The target is an HMA (heavy-metal-associated) domain-containing protein from Actinomycetota. The site spans parts of two helices and their neighboring loops.

Target sequence: MEMTLETTLKITGMHCQSCAQRLSQRLERRDGVIKADVDVAGTAKVRYDENRVNAEQLGQVVCTAGFELV

The binder is an antibody Fv, numbered sequentially along each chain.

Starting design: VH: QVQLVQSGAEVKKPGSSVKVSCRASGGTSSNYTISWVRQAPGQGLEWMGGIFIPSGTAHYAQKFQGRVTITADASTSTAYMELSSLRSEDTAVYYCARTDLYDDDDSEYHPKGFQYWGQGTLVTVSS VL: AIRMTQSPSSVSASVGDRVTITCRASQSISSLLAWYQQKPGKAPKLLIYSASYLESGVPSRFSGSGSGTDFTLTISSLQPEDFATYYCQQTFLAIRTFGPGTKVDIK

A model of the two together, with the target as the first chain:
């Protein structure tokens, strides 16, 4: 049985809408991510399939996109 | 090239506060963080907190929450760390350190640690 | 907070020896680990970032590896100037934590 989880990541290092959009695209490109709603104020709400991606890997995407996890 | 210059050594009494400055110069990016790291004599490195310069948003290690305040003044390119309610165990060298974040690039960013460090500021707390 | 440990706490070695220092995180940090060298009376110097990337100007005898919770720093042929203390640091969270350090003494 597939398991769909939702997490909210707290992020620093964003200060423009294009930053938020780039991060949303990077997260949604990751295998197993269903949707990523990124707010420039510092949150990313991510729905994902826990059998294909985990929270640590989502954190890695944030960091390699140039931002930092709080 | 980026340089971080800190204010001079201080001698303080228990119960007082200290404010250490870190002036940044050089570099081509405004998209960076300043962190504060201390080292007691003969001890290891201890991260206290940091500030994201573009937004002024600060984060603190739980141990220091409530006693440390980190701020920045964009007009002087200077970050500050203020530690209150000083005790003898706060005697240490205090460093500022800088990390440049991703600015605008097609290549994958590899998060860097603390690339640039200030010279350190000795704070001595004694009666 | 993510706790970091290092092993060994100290090591004595001869010029030319291969030295390996290990670092362990209390939870997975992906590959988001940095290594620093610190000599007495000096600020730390960044050696390696993201587990395996060498900072500019760092000699190629230094290398790093690992992911998840277990990481290593290797000095392939120890030189006299490598006498120092080495610290790992997780860079996965904005709230950073350092390892306790490993002192390397030259015999």
């Amino acid at each position: 049985m597939e398991m769909t989880l939702e997490t909210t990541l707290k992020i620093t290092g964003m200060h423009c809408q294009s930053c938020a959009q780039r991060l949303s695209q990077r997260l949604e490109r990751r295998d197993g991510v269903i949707k990523a709603d990124v707010d420039v104020a510092g949150t990313a709400k991510v729905r994902y399939d826990e059998n294909r991606v985990n929270a640590e890997q989502l954190g890695q995407v944030v960091c390699t996109a140039g931002f930092e996890l709080v | 090239q980026v340089q971080l210059v800190q204010s001079g050594a201080e001698v303080k009494k228990p119960g007082s506060s200290v404010k250490v400055s870190c002036r940044a110069s050089g570099g081509t990016s405004s998209n960076y963080t300043i962190s504060w790291v201390r080292q007691a004599p003969g001890q290891g490195l201890e991260w206290m907190g940091g500030i994201f310069i573009p937004s002024g948003t600060a984060h603190y290690a739980q141990k220091f929450q409530g006693r440390v305040t980190i701020t920045a003044d964009a007009s002087t390119s200077t970050a500050y760390m203020e530690l209150s309610s000083l005790r003898s165990e706060d005697t240490a060298v205090y460093y500022c350190a800088r990390t440049d974040l991703y600015d605008d690039d097609d290549s994958e960013y590899h998060p860097k640690g603390f690339q640039y460090w200030g010279q350190g500021t000795l704070v001595t707390v004694s009666s | 907070a993510i706790r970091m440990t290092q092993s060994p706490s100290s090591v004595s070695a001869s010029v030319g020896d291969r030295v390996t220092i290990t670092c362990r995180a209390s939870q997975s940090i992906s590959s988001l680990l940095a290594w620093y060298q610190q000599k007495p009376g000096k600020a730390p110097k960044l050696l390696i970032y993201s587990a395996s990337y060498l900072e500019s100007g760092v000699p190629s005898r230094f290398s790093g590896s690992g992911s998840g919770t277990d990481f290593t720093l290797t000095i392939s042929s120890l030189q006299p100037e490598d006498f120092a203390t080495y610290y790992c640091q997780q860079t996965f969270l904005a709230i950073r934590t350092f390892g306790p350090g490993t002192k390397v003494d030259i015999k």

Initially, heavy CDR-H2 lies against target T12, G13 and H15, and CDR-H3 reaches target R22 and the stretch from C63 to E68. The light chain meets the helix carrying target E56 and Q60, along with E68 and L69 in the following loop. All structures and effects on binding here are computational predictions, with nothing measured.

## Design 1: heavy 52

Changing heavy F to N at position 52 reduces predicted binding. The phenylalanine rests on target G13, whereas asparagine only grazes T12 and G13. Glycine leaves its backbone exposed, and a flat ring probably covers it better than a small amide. A new hydrogen bond from heavy N31 to that backbone does not compensate.

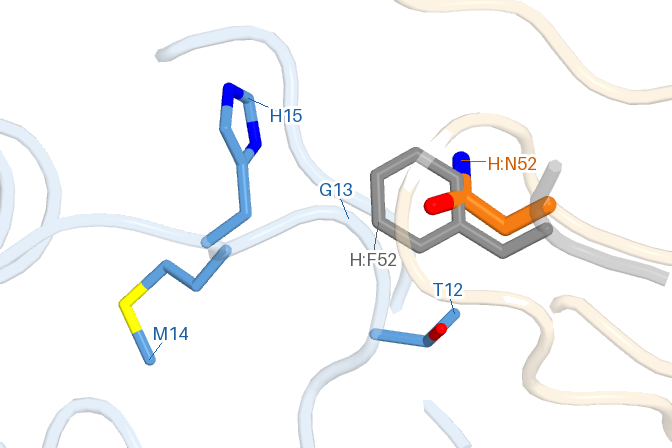
Heavy F to N at position 52 near target G13, with the old side chain gray, the new one orange and target residues blue. Throughout, dashed lines are the polar contacts of just the one model drawn; the discussion ignores those that don't recur across predictions.

## Design 2: heavy 52

Heavy F to I at position 52 ranks far lower than the baseline, still the starting design. Isoleucine contacts target T12 instead of G13, suggesting that hydrophobicity alone cannot replace the ring's shape.

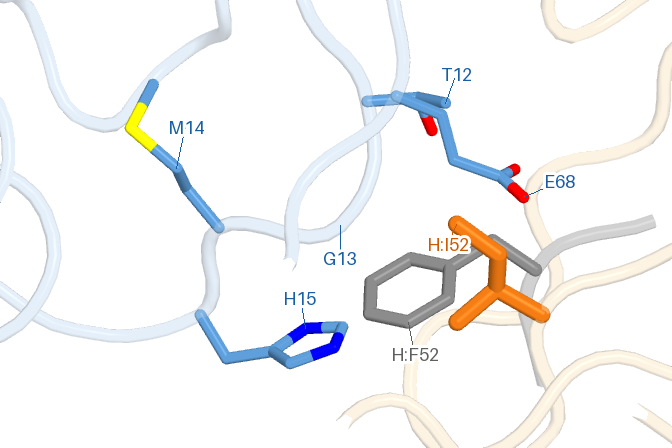
Heavy F to I at position 52, with target T12 and G13.

## Design 3: light 93

With light L to R at position 93, predicted binding improves. Leucine only brushes target L69, while arginine packs against it and hydrogen-bonds to the V70 backbone. A long stem with a polar tip appears to suit this loop. This becomes the baseline.

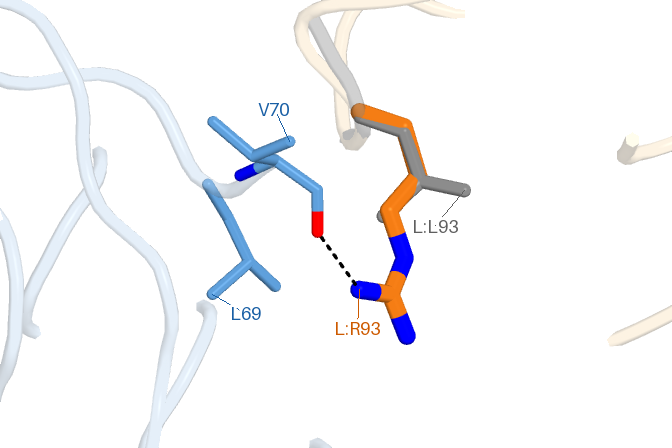
Light L to R at position 93, with target L69 and V70.

## Design 4: heavy 101 and 102, light 92

Heavy L to F at position 101, heavy Y to Q at position 102 and light F to Y at position 92 are together computed to be strongly unfavorable. Heavy F101 adds target G13 and F67 to its E68 contact, but Q102 keeps little of the tyrosine's packing on R22, G66 and F67. Light Y92 hydrogen-bonds to the target E56 backbone, while light R93 stops packing on L69. No single edit can be blamed.

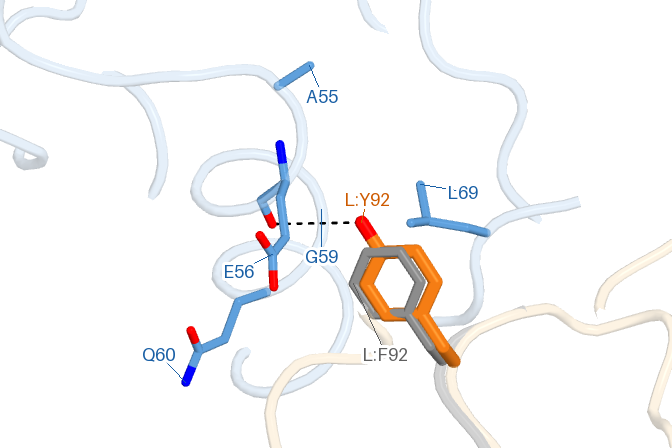
Light F to Y at position 92, with target E56, G59 and L69.

## Design 5: heavy 33 and 54, light 29

This design combines heavy T to H at position 33, heavy P to T at position 54 and light I to R at position 29, and ranks far lower. In the baseline, heavy P54 rests on target H15, heavy T33 skims E68 and light I29 has no consistent contact. The variant cannot be placed reliably, leaving the cause open.

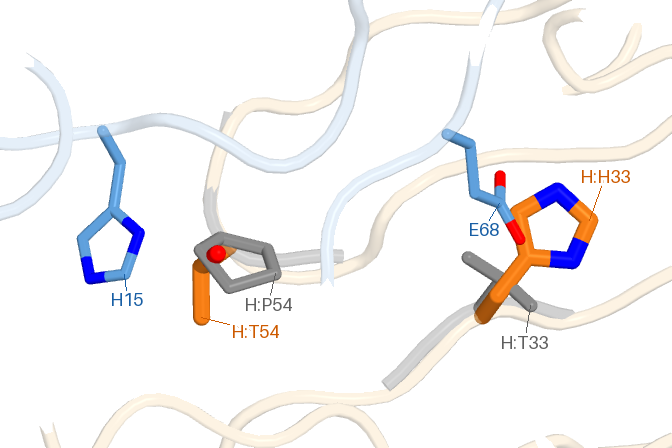
Heavy P to T at position 54 and T to H at position 33, overlaid on the earlier pose near target H15 and E68.

## Design 6: light 92

Light F to M at position 92 is expected to give a much weaker binder. Methionine keeps target E56 and L69 but loses G59. A flexible chain probably covers this flat spot on the helix less well than a ring.

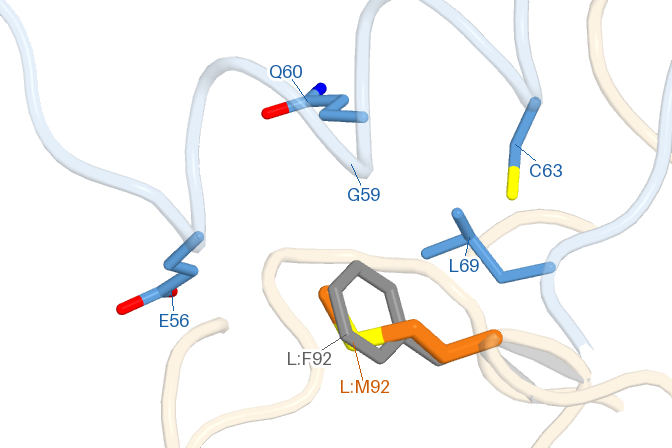
Light F to M at position 92, with target E56, G59 and L69.

## Design 7: heavy 52, 54 and 107

Three heavy edits, F to I at position 52, P to T at position 54 and S to G at position 107, sharply reduce predicted binding. The original residues cover target G13 and H15 and graze R26, respectively; the variant has no dependable pose. Heavy I52 is unfavorable alone and may explain much of the drop.

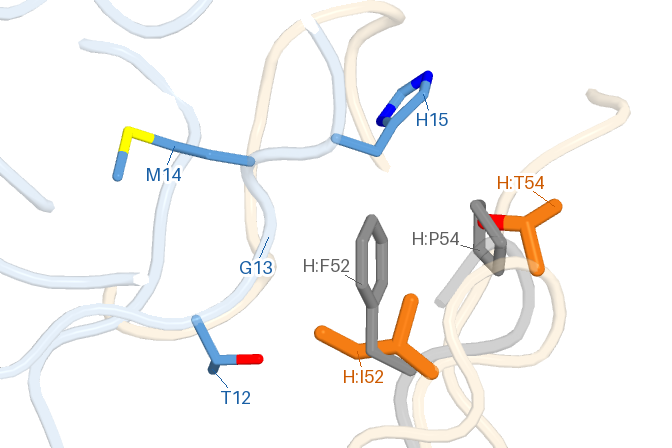
Heavy F to I at position 52 and P to T at position 54, overlaid on the earlier pose near target G13 and H15.

## Design 8: heavy 101 and 102, light 92

Heavy L to T at position 101, heavy Y to A at position 102 and light F to Y at position 92 are predicted to destabilize the complex greatly. The smaller heavy residues give up packing on target E68, R22 and F67 and merely brush G66. Light Y92 again hydrogen-bonds to the E56 backbone. Lost heavy-chain packing is a plausible cause, but Y92, shared with design 4, may contribute.

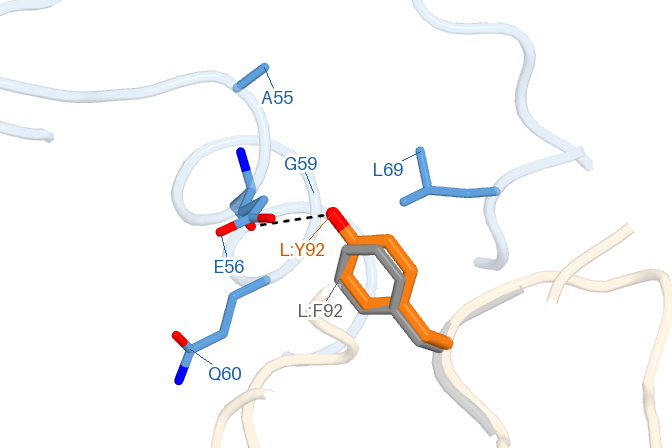
Light F to Y at position 92, with target E56, G59 and L69.

## Design 9: heavy 52 and 59, light 93

With heavy F to Y at position 52, heavy H to A at position 59 and light R to A at position 93, the design ranks far lower. The alanines remove side chains that reach target T12, L69 and V70, and tyrosine adds a hydroxyl to the ring over G13. Without a trustworthy pose, their effects remain unresolved.

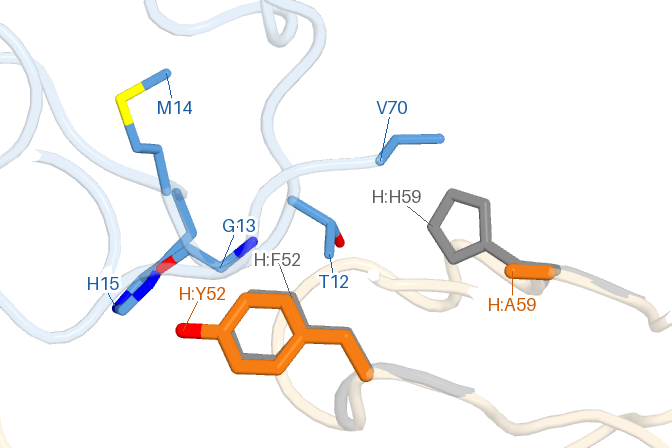
Heavy F to Y at position 52 and H to A at position 59, overlaid on the earlier pose near target G13 and V70.

## Design 10: heavy 101

Heavy L to I at position 101 is computed to be unfavorable. Leucine packs against target E68, whereas isoleucine only skims G13, G66 and E68. Branching nearer the backbone may spoil the fit.

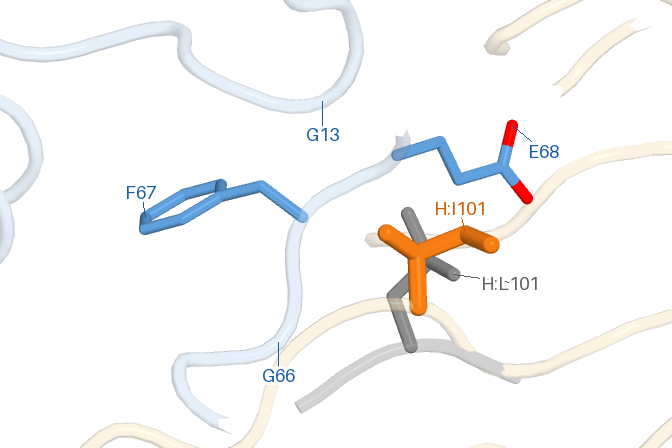
Heavy L to I at position 101, with target G13, G66 and E68.

## Design 11: light 30

Light S to F at position 30 is predicted to stabilize the complex. Serine's hydrogen bonds to target E56 and Q60 give way to ring packing across E56, Q57 and Q60. Light S28 and F92 lose E56, while light F92 gains C63 and heavy F52 gains M14. Covering the stems of these polar helix residues seems worth more than the exposed hydrogen bonds. The edit joins light R93 in the baseline.

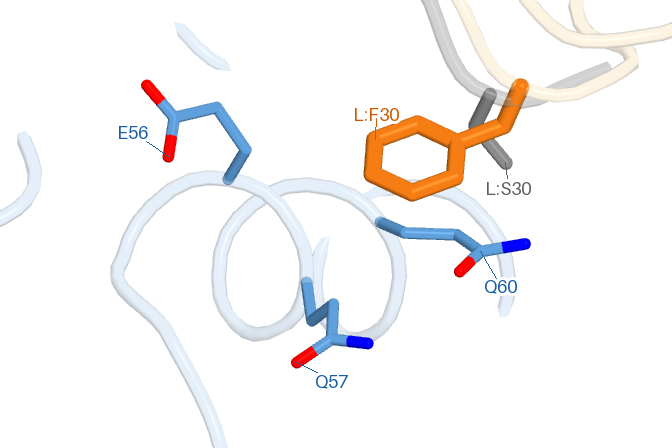
Light S to F at position 30, with target E56, Q57 and Q60.

## Design 12: light 94

Predicted binding falls steeply with light A to G at position 94. The backbone hydrogen bond to target L69 survives, but the methyl contact with V70 disappears, as does light R93's bond to V70. Glycine may also loosen the loop.

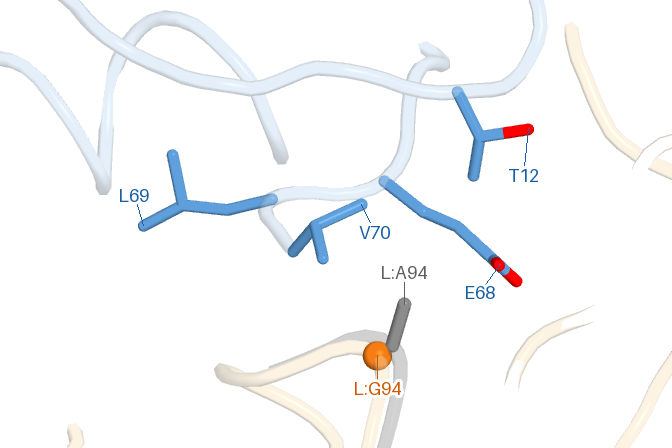
Light A to G at position 94, with target L69 and V70.

## Design 13: light 92

Light F to W at position 92 ranks far lower. Tryptophan retains target G59, C63 and L69 and adds Q60, while light F30 loses Q57. Crowding is possible, though the contacts do not explain so large a drop.

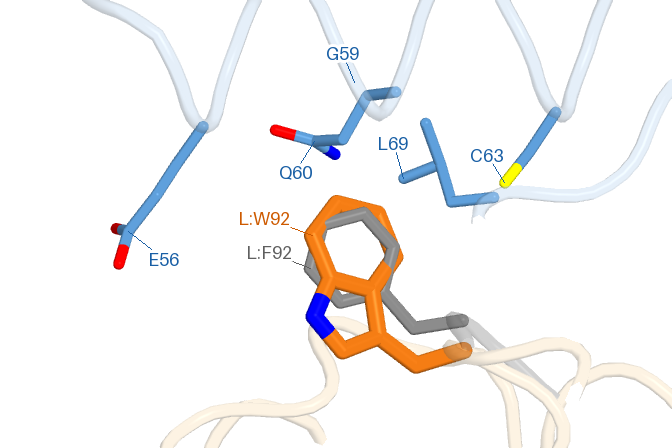
Light F to W at position 92, with target G59, Q60, C63 and L69.

## Design 14: heavy 104, 109 and 115

Heavy D to P at position 104, Y to H at position 109 and Q to A at position 115 together give an expected stronger binder. Proline packs on target S18 and C19, where aspartate had no lasting contact. Histidine gives up the tyrosine's contacts with T64 and G66, and position 115 stays off the target. Heavy Y102 gains a backbone hydrogen bond to G66. Proline may steady CDR-H3, but no edit is tested alone. All three enter the baseline.

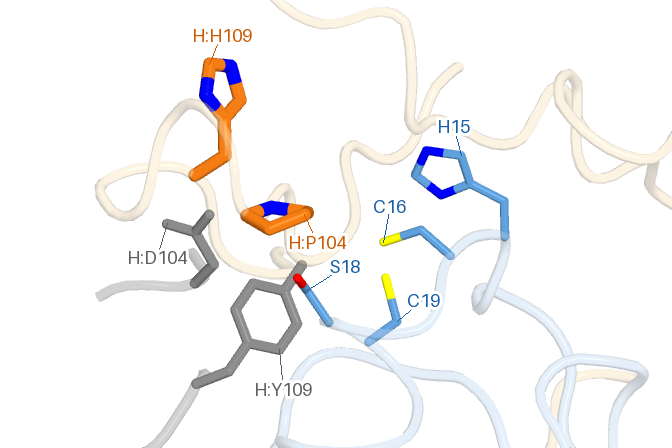
Heavy Y to H at position 109 and D to P at position 104, with the old binder overlaid on the new pose near target S18 and C19.

## Design 15: heavy 102

Heavy Y to I at position 102 reduces predicted binding. Packing on target R22 and F67 and the backbone bond to G66 vanish, leaving a faint G66 contact. Heavy P104 picks up R22 and F67, apparently a poor substitute for a broad ring.

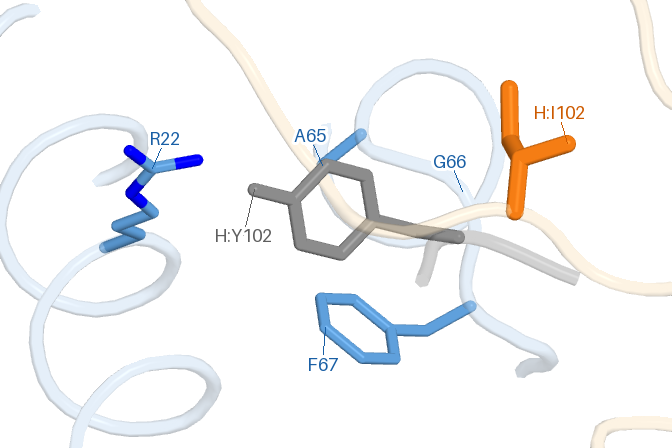
Heavy Y to I at position 102, with target R22, G66 and F67.

## Design 16: light 91

Light T to I at position 91 leaves predicted binding essentially unchanged. Both residues only graze target C63, so the added hydrophobicity probably has little to meet. The baseline keeps threonine.

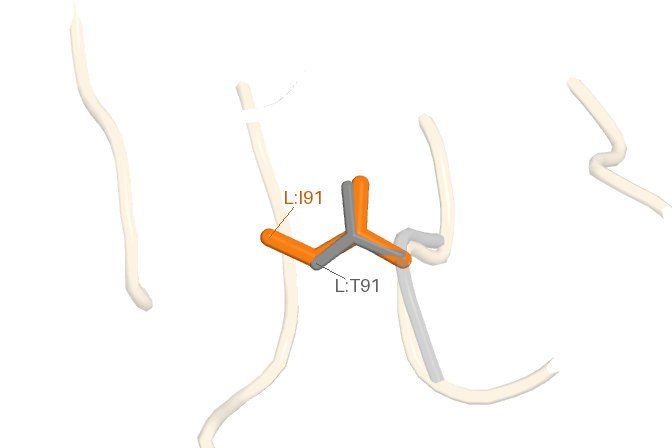
Light T to I at position 91, with no target residue close enough to draw.

## Design 17: light 92

Light F to M at position 92, now on the newer baseline, is computed to be strongly unfavorable. Methionine packs on target L69 and forms a backbone hydrogen bond with it, but loses G59 and C63. As in design 6, reduced helix coverage is a likely cost.

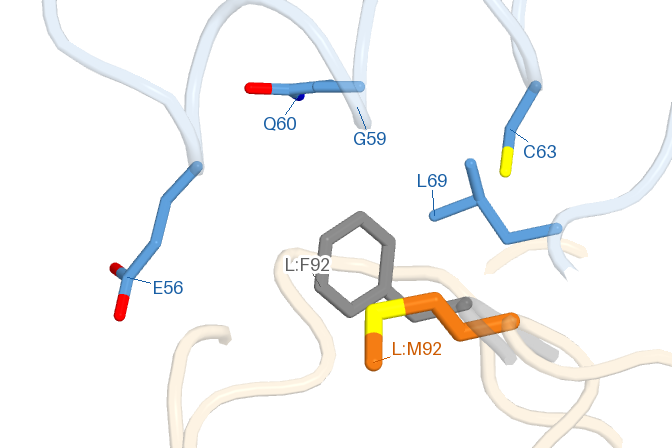
Light F to M at position 92, with target G59, C63 and L69.

## Design 18: heavy 102

Heavy Y to W at position 102 ranks about level with the baseline. Tryptophan preserves the tyrosine's contacts and extends to target S18 and C19, while heavy P104 loses C19 and P111 loses G66. These changes may cancel, and tyrosine stays.

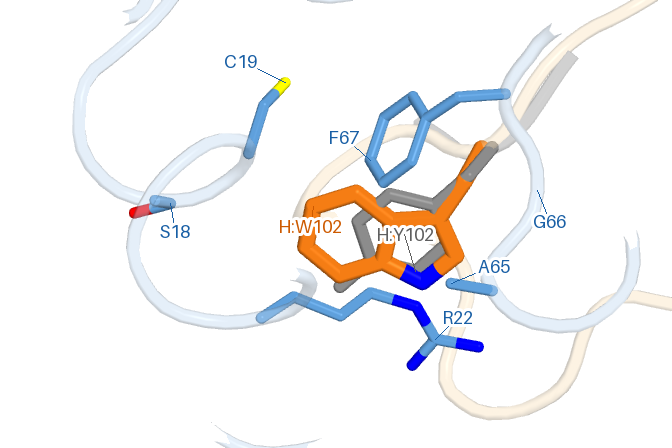
Heavy Y to W at position 102, with target S18, C19, R22, G66 and F67.

## What the target favors

Design 14 is the best overall and ranks far higher than the start, with a confidently predicted interface. It carries light F30 and R93 and heavy P104, H109 and A115.

Final design: VH: QVQLVQSGAEVKKPGSSVKVSCRASGGTSSNYTISWVRQAPGQGLEWMGGIFIPSGTAHYAQKFQGRVTITADASTSTAYMELSSLRSEDTAVYYCARTDLYDPDDSEHHPKGFAYWGQGTLVTVSS VL: AIRMTQSPSSVSASVGDRVTITCRASQSIFSLLAWYQQKPGKAPKLLIYSASYLESGVPSRFSGSGSGTDFTLTISSLQPEDFATYYCQQTFRAIRTFGPGTKVDIK

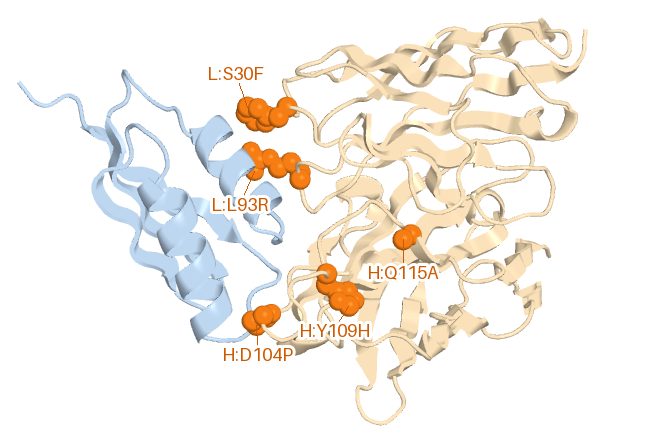
The final complex, with target pale blue, binder pale orange and side chains that differ from the start as orange spheres.

The predictions favor rings over the target's glycines: heavy F52 on G13, light F92 on G59, and tyrosine or tryptophan at heavy 102 on G66 and nearby R22. They also favor phenylalanine at light 30 across target E56, Q57 and Q60.

Along the target's terminal loop, they favor leucine at heavy 101 against E68, alanine at light 94 beside L69, and arginine at light 93, which in the final model bonds to the V70 backbone and forms a salt bridge with E56. Light R96 pairs with E68 but is never varied, and heavy P104 has support only alongside its companion edits.

The predictions argue against non-aromatic replacements at heavy 52 and 102, isoleucine at heavy 101 and glycine at light 94. At light 92, avoid both methionine and tryptophan: the modelled site appears to need a ring of phenylalanine's size.